Designing a minibinder against a bacterial IraD/Gp25-like domain-containing protein

The site on this bacterial IraD/Gp25-like domain-containing protein posed a mixed chemical problem. Its strands exposed aromatic and aliphatic side chains, while a neighbouring helix and loop carried charges, mostly acidic. A binder had to cover nonpolar surface without leaving polar groups buried and unpaired.

Target sequence: MTVHTWLGRGLRFPVRPDSSGAIGALSGLELVRQSIEAILDTEPGERVMLPAFGCGLRRYLMAPNTVTTRAALREAVTLALGQWEPRISVTNVAVTPGEDPSLVWIEIAYVLLADLRPDNLVYPFYLR

Starting design, a helical minibinder of 63 residues: NLSEAEAEEVERLLREAIERIGIGAPYRPFIPAMERIARRFGLSAHEAWRYFRPVHYAMELEQ

Predicted structure:
């Protein structure tokens, strides 16, 4: 089975926190990446049991792709991750314009606090 | 939605980019490859990223 079959069938990455060895280590890293994406994907109020959870990126929909908007996005991401993902320390957030005029790429550099391992993620976001 | 043949070609191109740039590289250097794939196959950046992550993860497991 190829990786594209996973996407076509709605399969999710294996997540086994109790796994051991190299597979367990990769699962732990991917869990943190998925949590970061969940925080960025979520508007406060969307989670009934935790209404403050999220980043609130959708408030920037229809905003112009300017230095000011990208700075606001950078700040929002930094604050949300600091509040909602305690397993990391964010070392840098950069927001850069994409090839599409309405697209930005949010690059997040962070350290996993358990073993001080550096890691990173990119997150595409359309302002329109 | 991509055809099965198109999805296989996207995976092949993503694997080539990962081999060229390096499996341990940060994700930022892969953005041009994702944007090229998005443009070539009529995908959004979200869709290209959704194809990229599983390919990269599978290749990590192969190490």

All structures and binding effects described here were inferred by computation, not observed in experiments. Each step made one mutation in the best design so far, and the mutation was carried forward only if it ranked higher.

1. R53E reversed the charge of Arg53, in the binder's helix 3, which lay against target Phe13 and formed salt bridges with target Glu30 and Glu37. The result was a large predicted loss. The new glutamate sat near those same acids, so attraction had probably turned into repulsion.

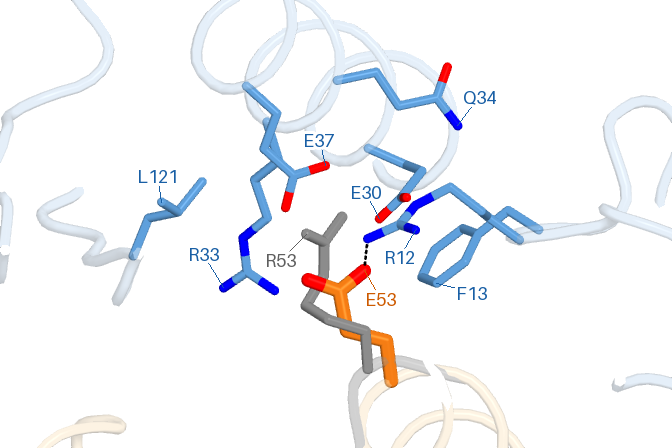
R53E near target Phe13, Glu30 and Glu37, with the old side chain gray, the new one orange and target residues blue. Only one of the repeated predictions is pictured each time, with dashes for its possible hydrogen bonds; the text follows the consensus of the predictions, so the two can differ.

2. P54G removed a proline in helix 3 that rested on target Val3, Trp6, Leu7 and Phe13. It came out ahead in the prediction and was kept. Gly54 only grazed target Trp6, which binder Tyr57 now also reached. Proline interrupts a helix's backbone hydrogen bonding, and relieving that may have outweighed the lost packing.

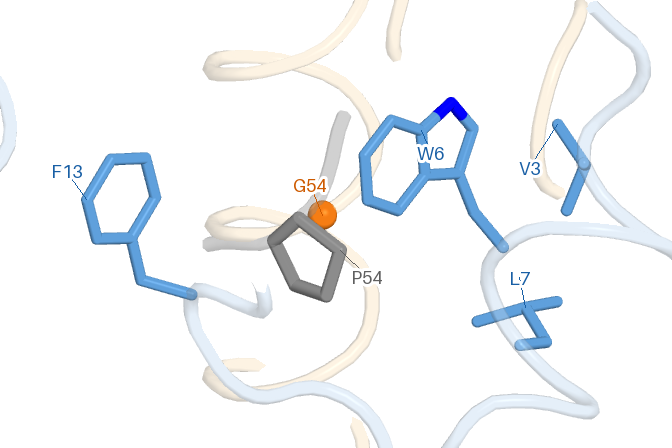
P54G with target Val3, Trp6, Leu7 and Phe13.

3. Y51R replaced a helix 3 tyrosine that touched target Leu7. The mutation was predicted to be helpful and joined P54G in the best design so far. Arg51 had no lasting contact with the target, so the contacts did not explain the gain. Arginine may simply have suited an exposed helical position.

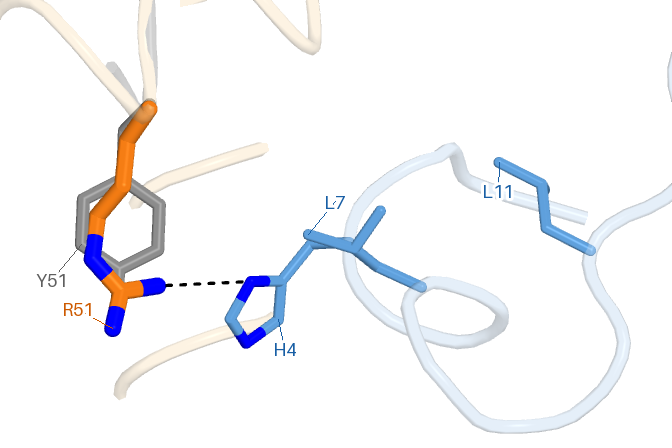
Y51R with target His4, Leu7 and Leu11.

4. I31W enlarged the helix 2 isoleucine that sat against target Trp105. It ranked far lower, and Ile31 stayed. The variant could not be placed reliably on the target, perhaps because an indole was too bulky for the space beside Trp105.

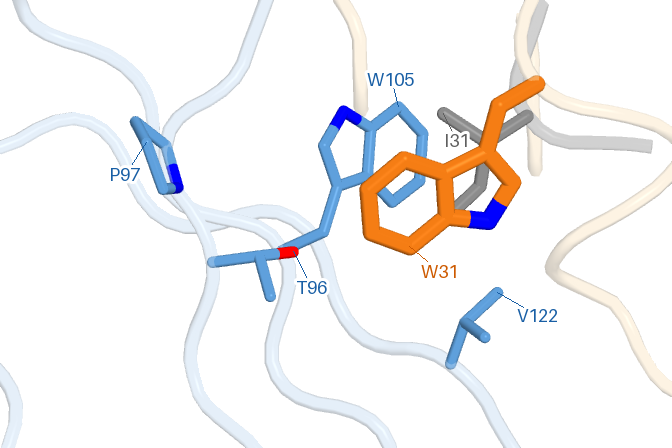
I31W laid onto the earlier design's pose, near target Trp105 and Val122.

5. W49Y changed a helix 3 tryptophan that hydrogen-bonded to target Glu37 and covered target Leu121, Val122 and Pro124. It was predicted to be harmless but offered no advantage, so Trp49 remained. Tyrosine kept the Glu37 bond, packed along target Val122, Tyr123 and Pro124, and bonded to the Val122 backbone. One aromatic hydrogen-bond donor could apparently stand in for another.

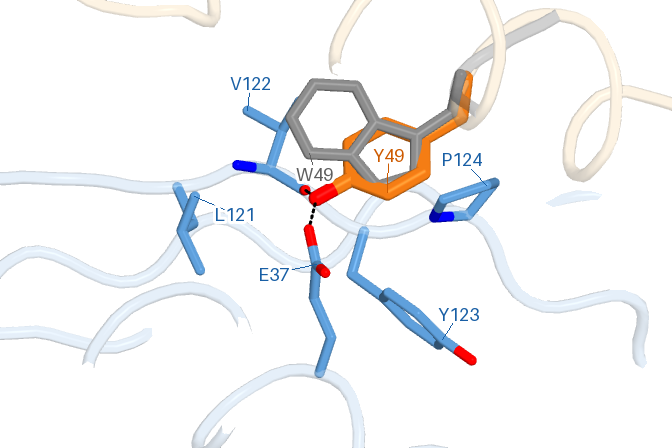
W49Y with target Glu37 and the strand from Leu121 to Pro124.

6. E60K reversed a charge near the end of helix 3, where Glu60 leaned on target Leu26. The ranking hardly moved, and the mutation was not kept. Lysine also reached Leu26, though it came near the like charge of target Arg117. The sign of the charge here seemed to matter little.

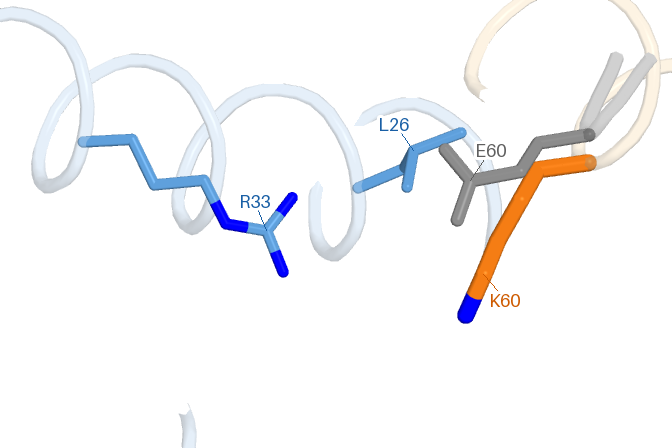
E60K with target Leu26 and Arg33.

7. E60F put an aromatic ring in place of the same glutamate beside target Leu26. This was predicted to impair binding severely. No dependable bound arrangement emerged, so there were no contacts to interpret. Since lysine had been tolerated, the position may have needed a flexible, polar side chain.

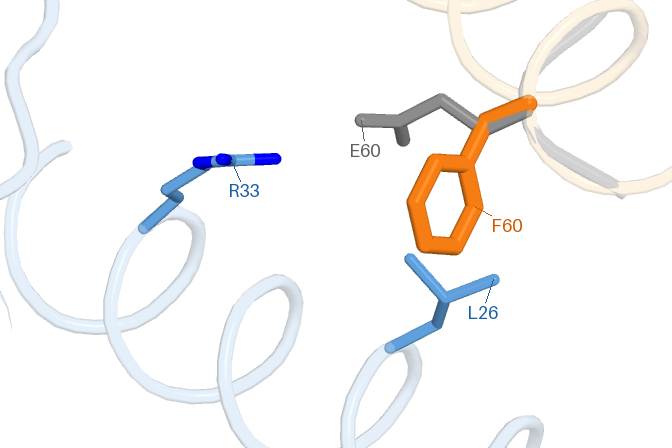
E60F laid onto the earlier design's pose, near target Leu26 and Arg33.

8. E35L replaced a helix 2 glutamate that lay against target Gly98, Glu99 and Trp105, hydrogen-bonding to Trp105 and the Glu99 backbone despite the nearby like charge. The variant came out far behind in the prediction. Leucine still touched Glu99 and Trp105, but the hydrogen bonds were gone and the binder shifted. Those bonds were probably worth more than the repulsion cost.

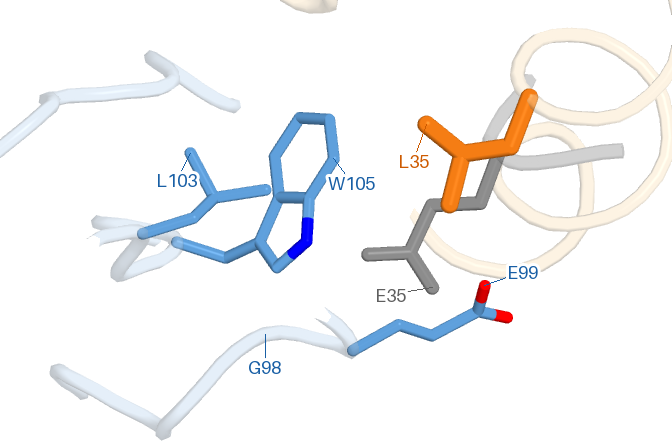
E35L with target Gly98, Glu99 and Trp105.

9. Y27E altered a binder loop tyrosine that hydrogen-bonded to target Arg33, lay along target Asn120, Leu121 and Val122, and bonded to Asn120 through its own backbone. It ranked lower. Glutamate formed a salt bridge with Arg33, but the binder moved and its Trp49 lost the bond to target Glu37. The new ion pair may not have repaid the cost of placing a charge against nonpolar strand residues.

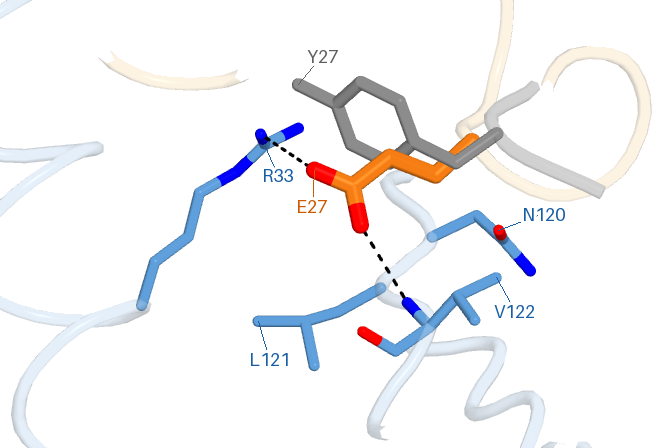
Y27E with target Arg33, Asn120, Leu121 and Val122.

10. P26S exchanged the adjacent loop proline, which only brushed target Asn120. The mutation was predicted to be very harmful. Serine gained a hydrogen bond to target Glu107, so its contacts did not account for the loss. Proline's rigid ring may have held the loop in a useful shape.

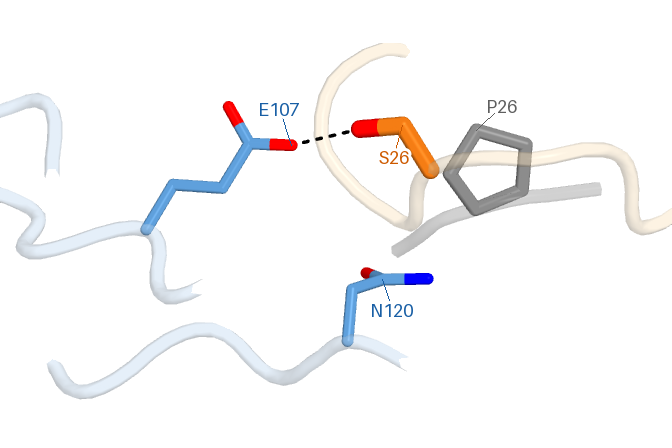
P26S with target Glu107 and Asn120.

11. Y57V shortened a helix 3 tyrosine that rested on target Leu26. The prediction was essentially unchanged, and Tyr57 stayed. Valine made only glancing contact with target Glu30, which suggested that the ring's packing on Leu26 had contributed little.

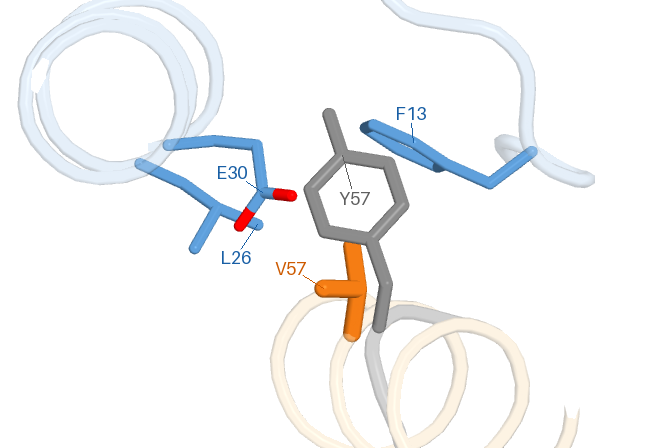
Y57V with target Phe13, Leu26 and Glu30.

12. R53Y swapped the helix 3 arginine, still paired with target Glu30 and Glu37, for a neutral aromatic residue. It ranked far below the best design so far. In a shifted pose, tyrosine touched target Arg33 and bonded to the backbone of target Val122, but the salt bridges were lost. Together with R53E, this pointed to a need for positive charge here.

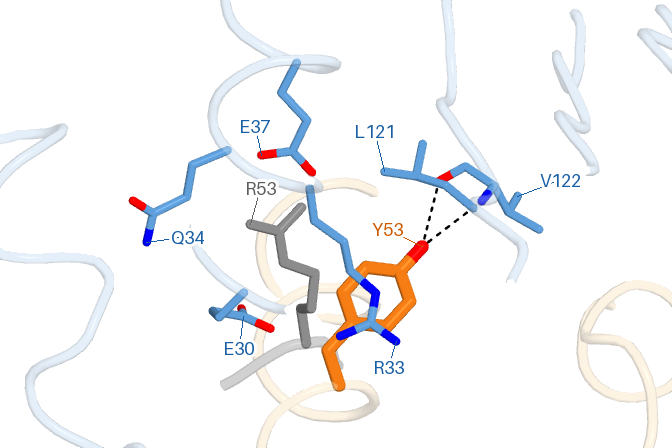
R53Y with target Glu30, Arg33, Glu37 and Val122.

13. A58L enlarged a helix 3 alanine that had no consistent contact with the target. It came out level in the prediction and was not adopted. Leucine reached target Trp6 and Leu7, but covering this nonpolar patch apparently added little, in keeping with the contacts given up there in steps 2 and 3.

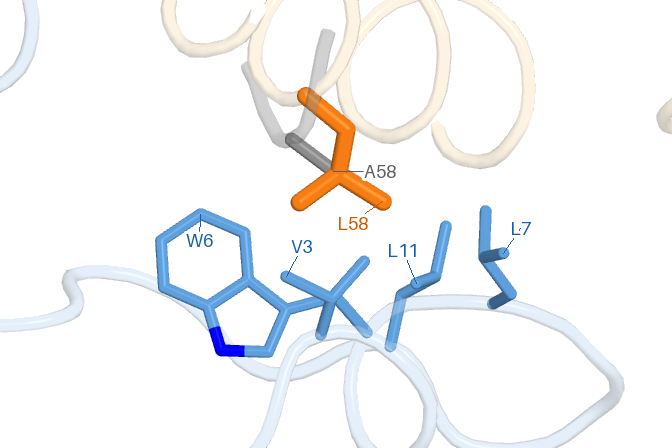
A58L with target Val3, Trp6, Leu7 and Leu11.

14. R28Y replaced a helix 2 arginine that lay against target Glu107 and formed a salt bridge with it. Neither a gain nor a loss was predicted, so Arg28 remained. Tyrosine preserved the packing without the charge pairing. This salt bridge therefore seemed dispensable, unlike those of binder Arg53.

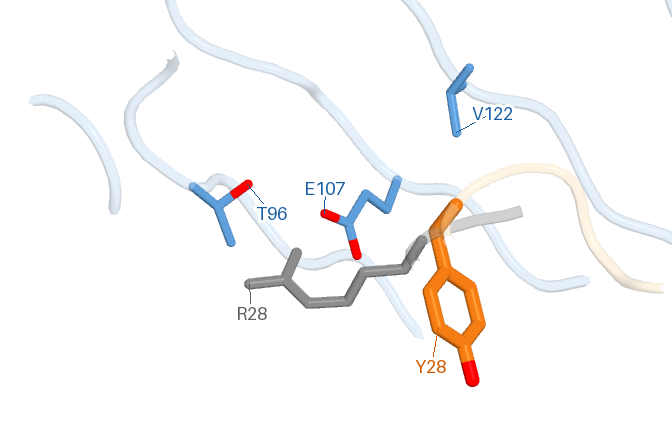
R28Y with target Thr96, Glu107 and Val122.

15. P26N put asparagine in place of the loop proline that skimmed target Asn120. A large predicted loss followed. Asparagine packed against Asn120 and bonded to it through the binder backbone. As with serine, added contact did not compensate, strengthening the inference that proline mattered for loop shape.

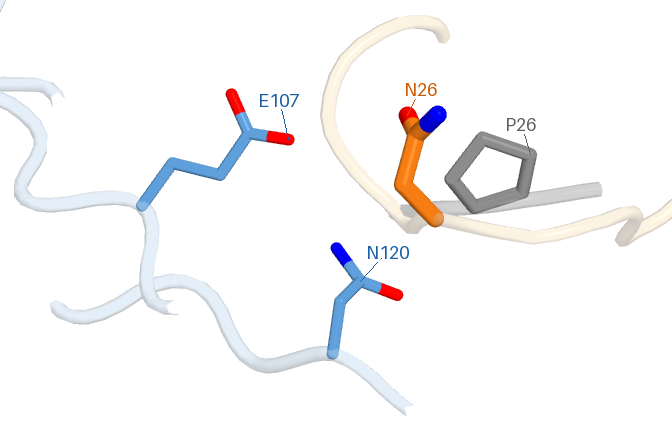
P26N with target Glu107 and Asn120.

16. A45K lengthened a helix 3 alanine that nestled among target Leu103, Trp105, Pro124 and Tyr126, with its backbone hydrogen-bonded to Tyr126. The variant fell far behind in the prediction. Its position on the target was left uncertain. A long, charged side chain probably could not fit a nonpolar hollow suited to a methyl group.

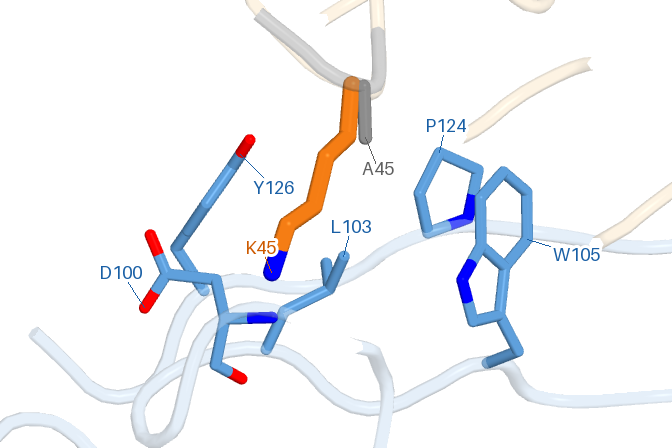
A45K laid onto the earlier design's pose, near target Leu103, Trp105, Pro124 and Tyr126.

17. E35W replaced the helix 2 glutamate that hydrogen-bonded to target Trp105 and the backbone of target Glu99. It was predicted to be strongly harmful. Tryptophan lay on target Glu99, Asp100 and Leu103 without those bonds, and binder Arg39 lost its salt bridge to Glu99. As with leucine, packing seemed a poor substitute for the hydrogen bonds.

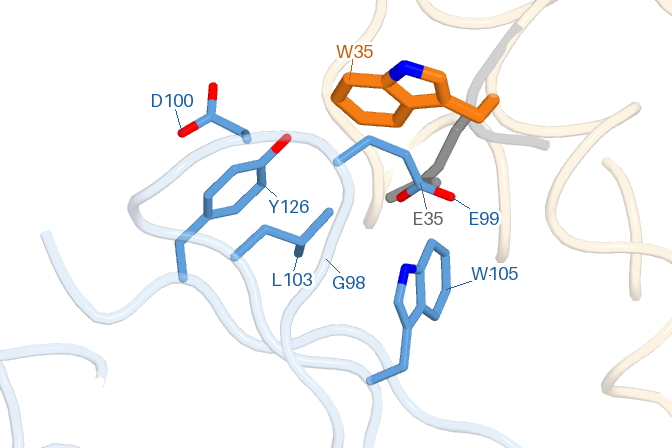
E35W with target Glu99, Asp100, Leu103 and Trp105.

18. Y27A trimmed away the loop tyrosine's ring, which bonded to target Arg33 and lay along target Asn120 to Val122. The mutation was predicted to improve binding and was carried forward. Alanine lost Arg33 but kept the backbone bond to Asn120 and the packing on Leu121 and Val122. Binder Ile31 now reached target Val122, and binder Trp49 reached target Trp105 while losing its hydrogen bond to target Glu37. A small, uncharged residue may have let its neighbours settle without the penalty that glutamate carried.

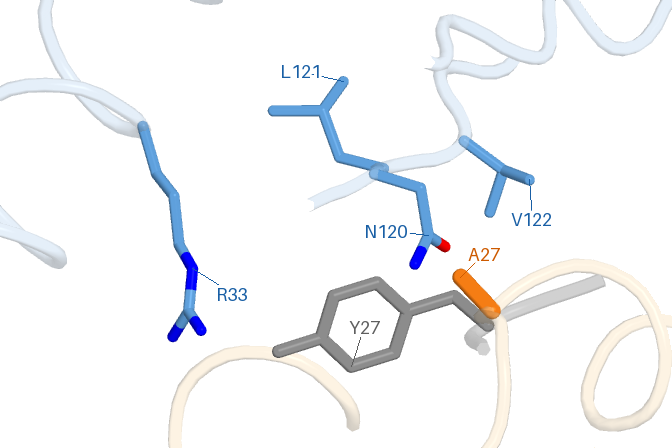
Y27A with target Arg33, Asn120, Leu121 and Val122.

19. W49Q replaced the helix 3 tryptophan, which now contacted target Glu37, Trp105, Val122, Tyr123 and Pro124 and bonded to the Val122 backbone. It ranked much lower and was dropped. The prediction gave no trustworthy placement for the binder. Glutamine can donate hydrogen bonds, as the tolerated tyrosine did, so the missing aromatic surface was the likely cause.

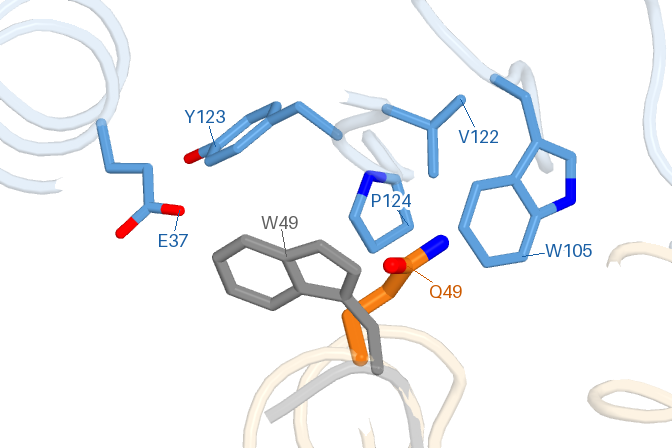
W49Q laid onto the earlier design's pose, near target Glu37, Trp105, Val122 and Pro124.

The best design overall was P54G/Y51R/Y27A. It ranked far higher than the starting design, and its interface was predicted with confidence.

Final sequence: NLSEAEAEEVERLLREAIERIGIGAPARPFIPAMERIARRFGLSAHEAWRRFRGVHYAMELEQ

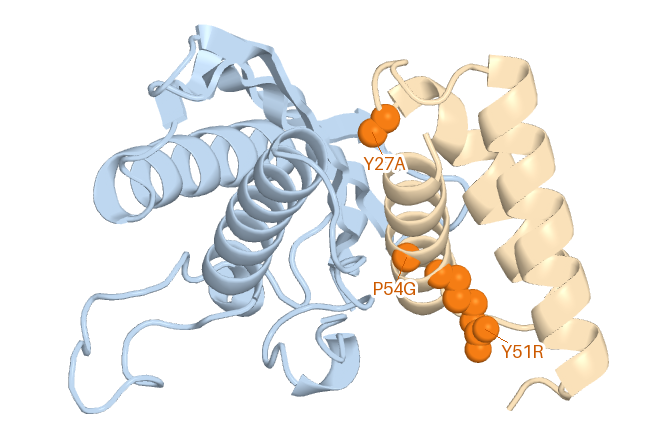
The final complex, with the target pale blue, the binder pale orange and the side chains changed by P54G/Y51R/Y27A as orange spheres.

The predictions favored a binder anchored on the target's strands around Trp105 and Val122 to Tyr126. On the binder, this meant a small residue at 45, an aromatic hydrogen-bond donor at 49 and a moderately sized aliphatic residue at 31. They also favored a positive charge at 53, facing target Glu30 and Glu37, and a hydrogen-bond acceptor at 35 for target Trp105 and the Glu99 backbone. The binder's loop fared best with proline at 26 and alanine at 27, and helix 3 with arginine at 51 and glycine rather than proline at 54.

Binder positions 28, 57 and 58 tolerated the substitutions tried, and 60 accepted either charge. The changes to avoid, according to the predictions, were extra bulk at 31, a long charged residue at 45, hydrophobic replacements at 35 or 60, an acid at 27, and loss of the proline at 26, the ring at 49 or the positive charge at 53.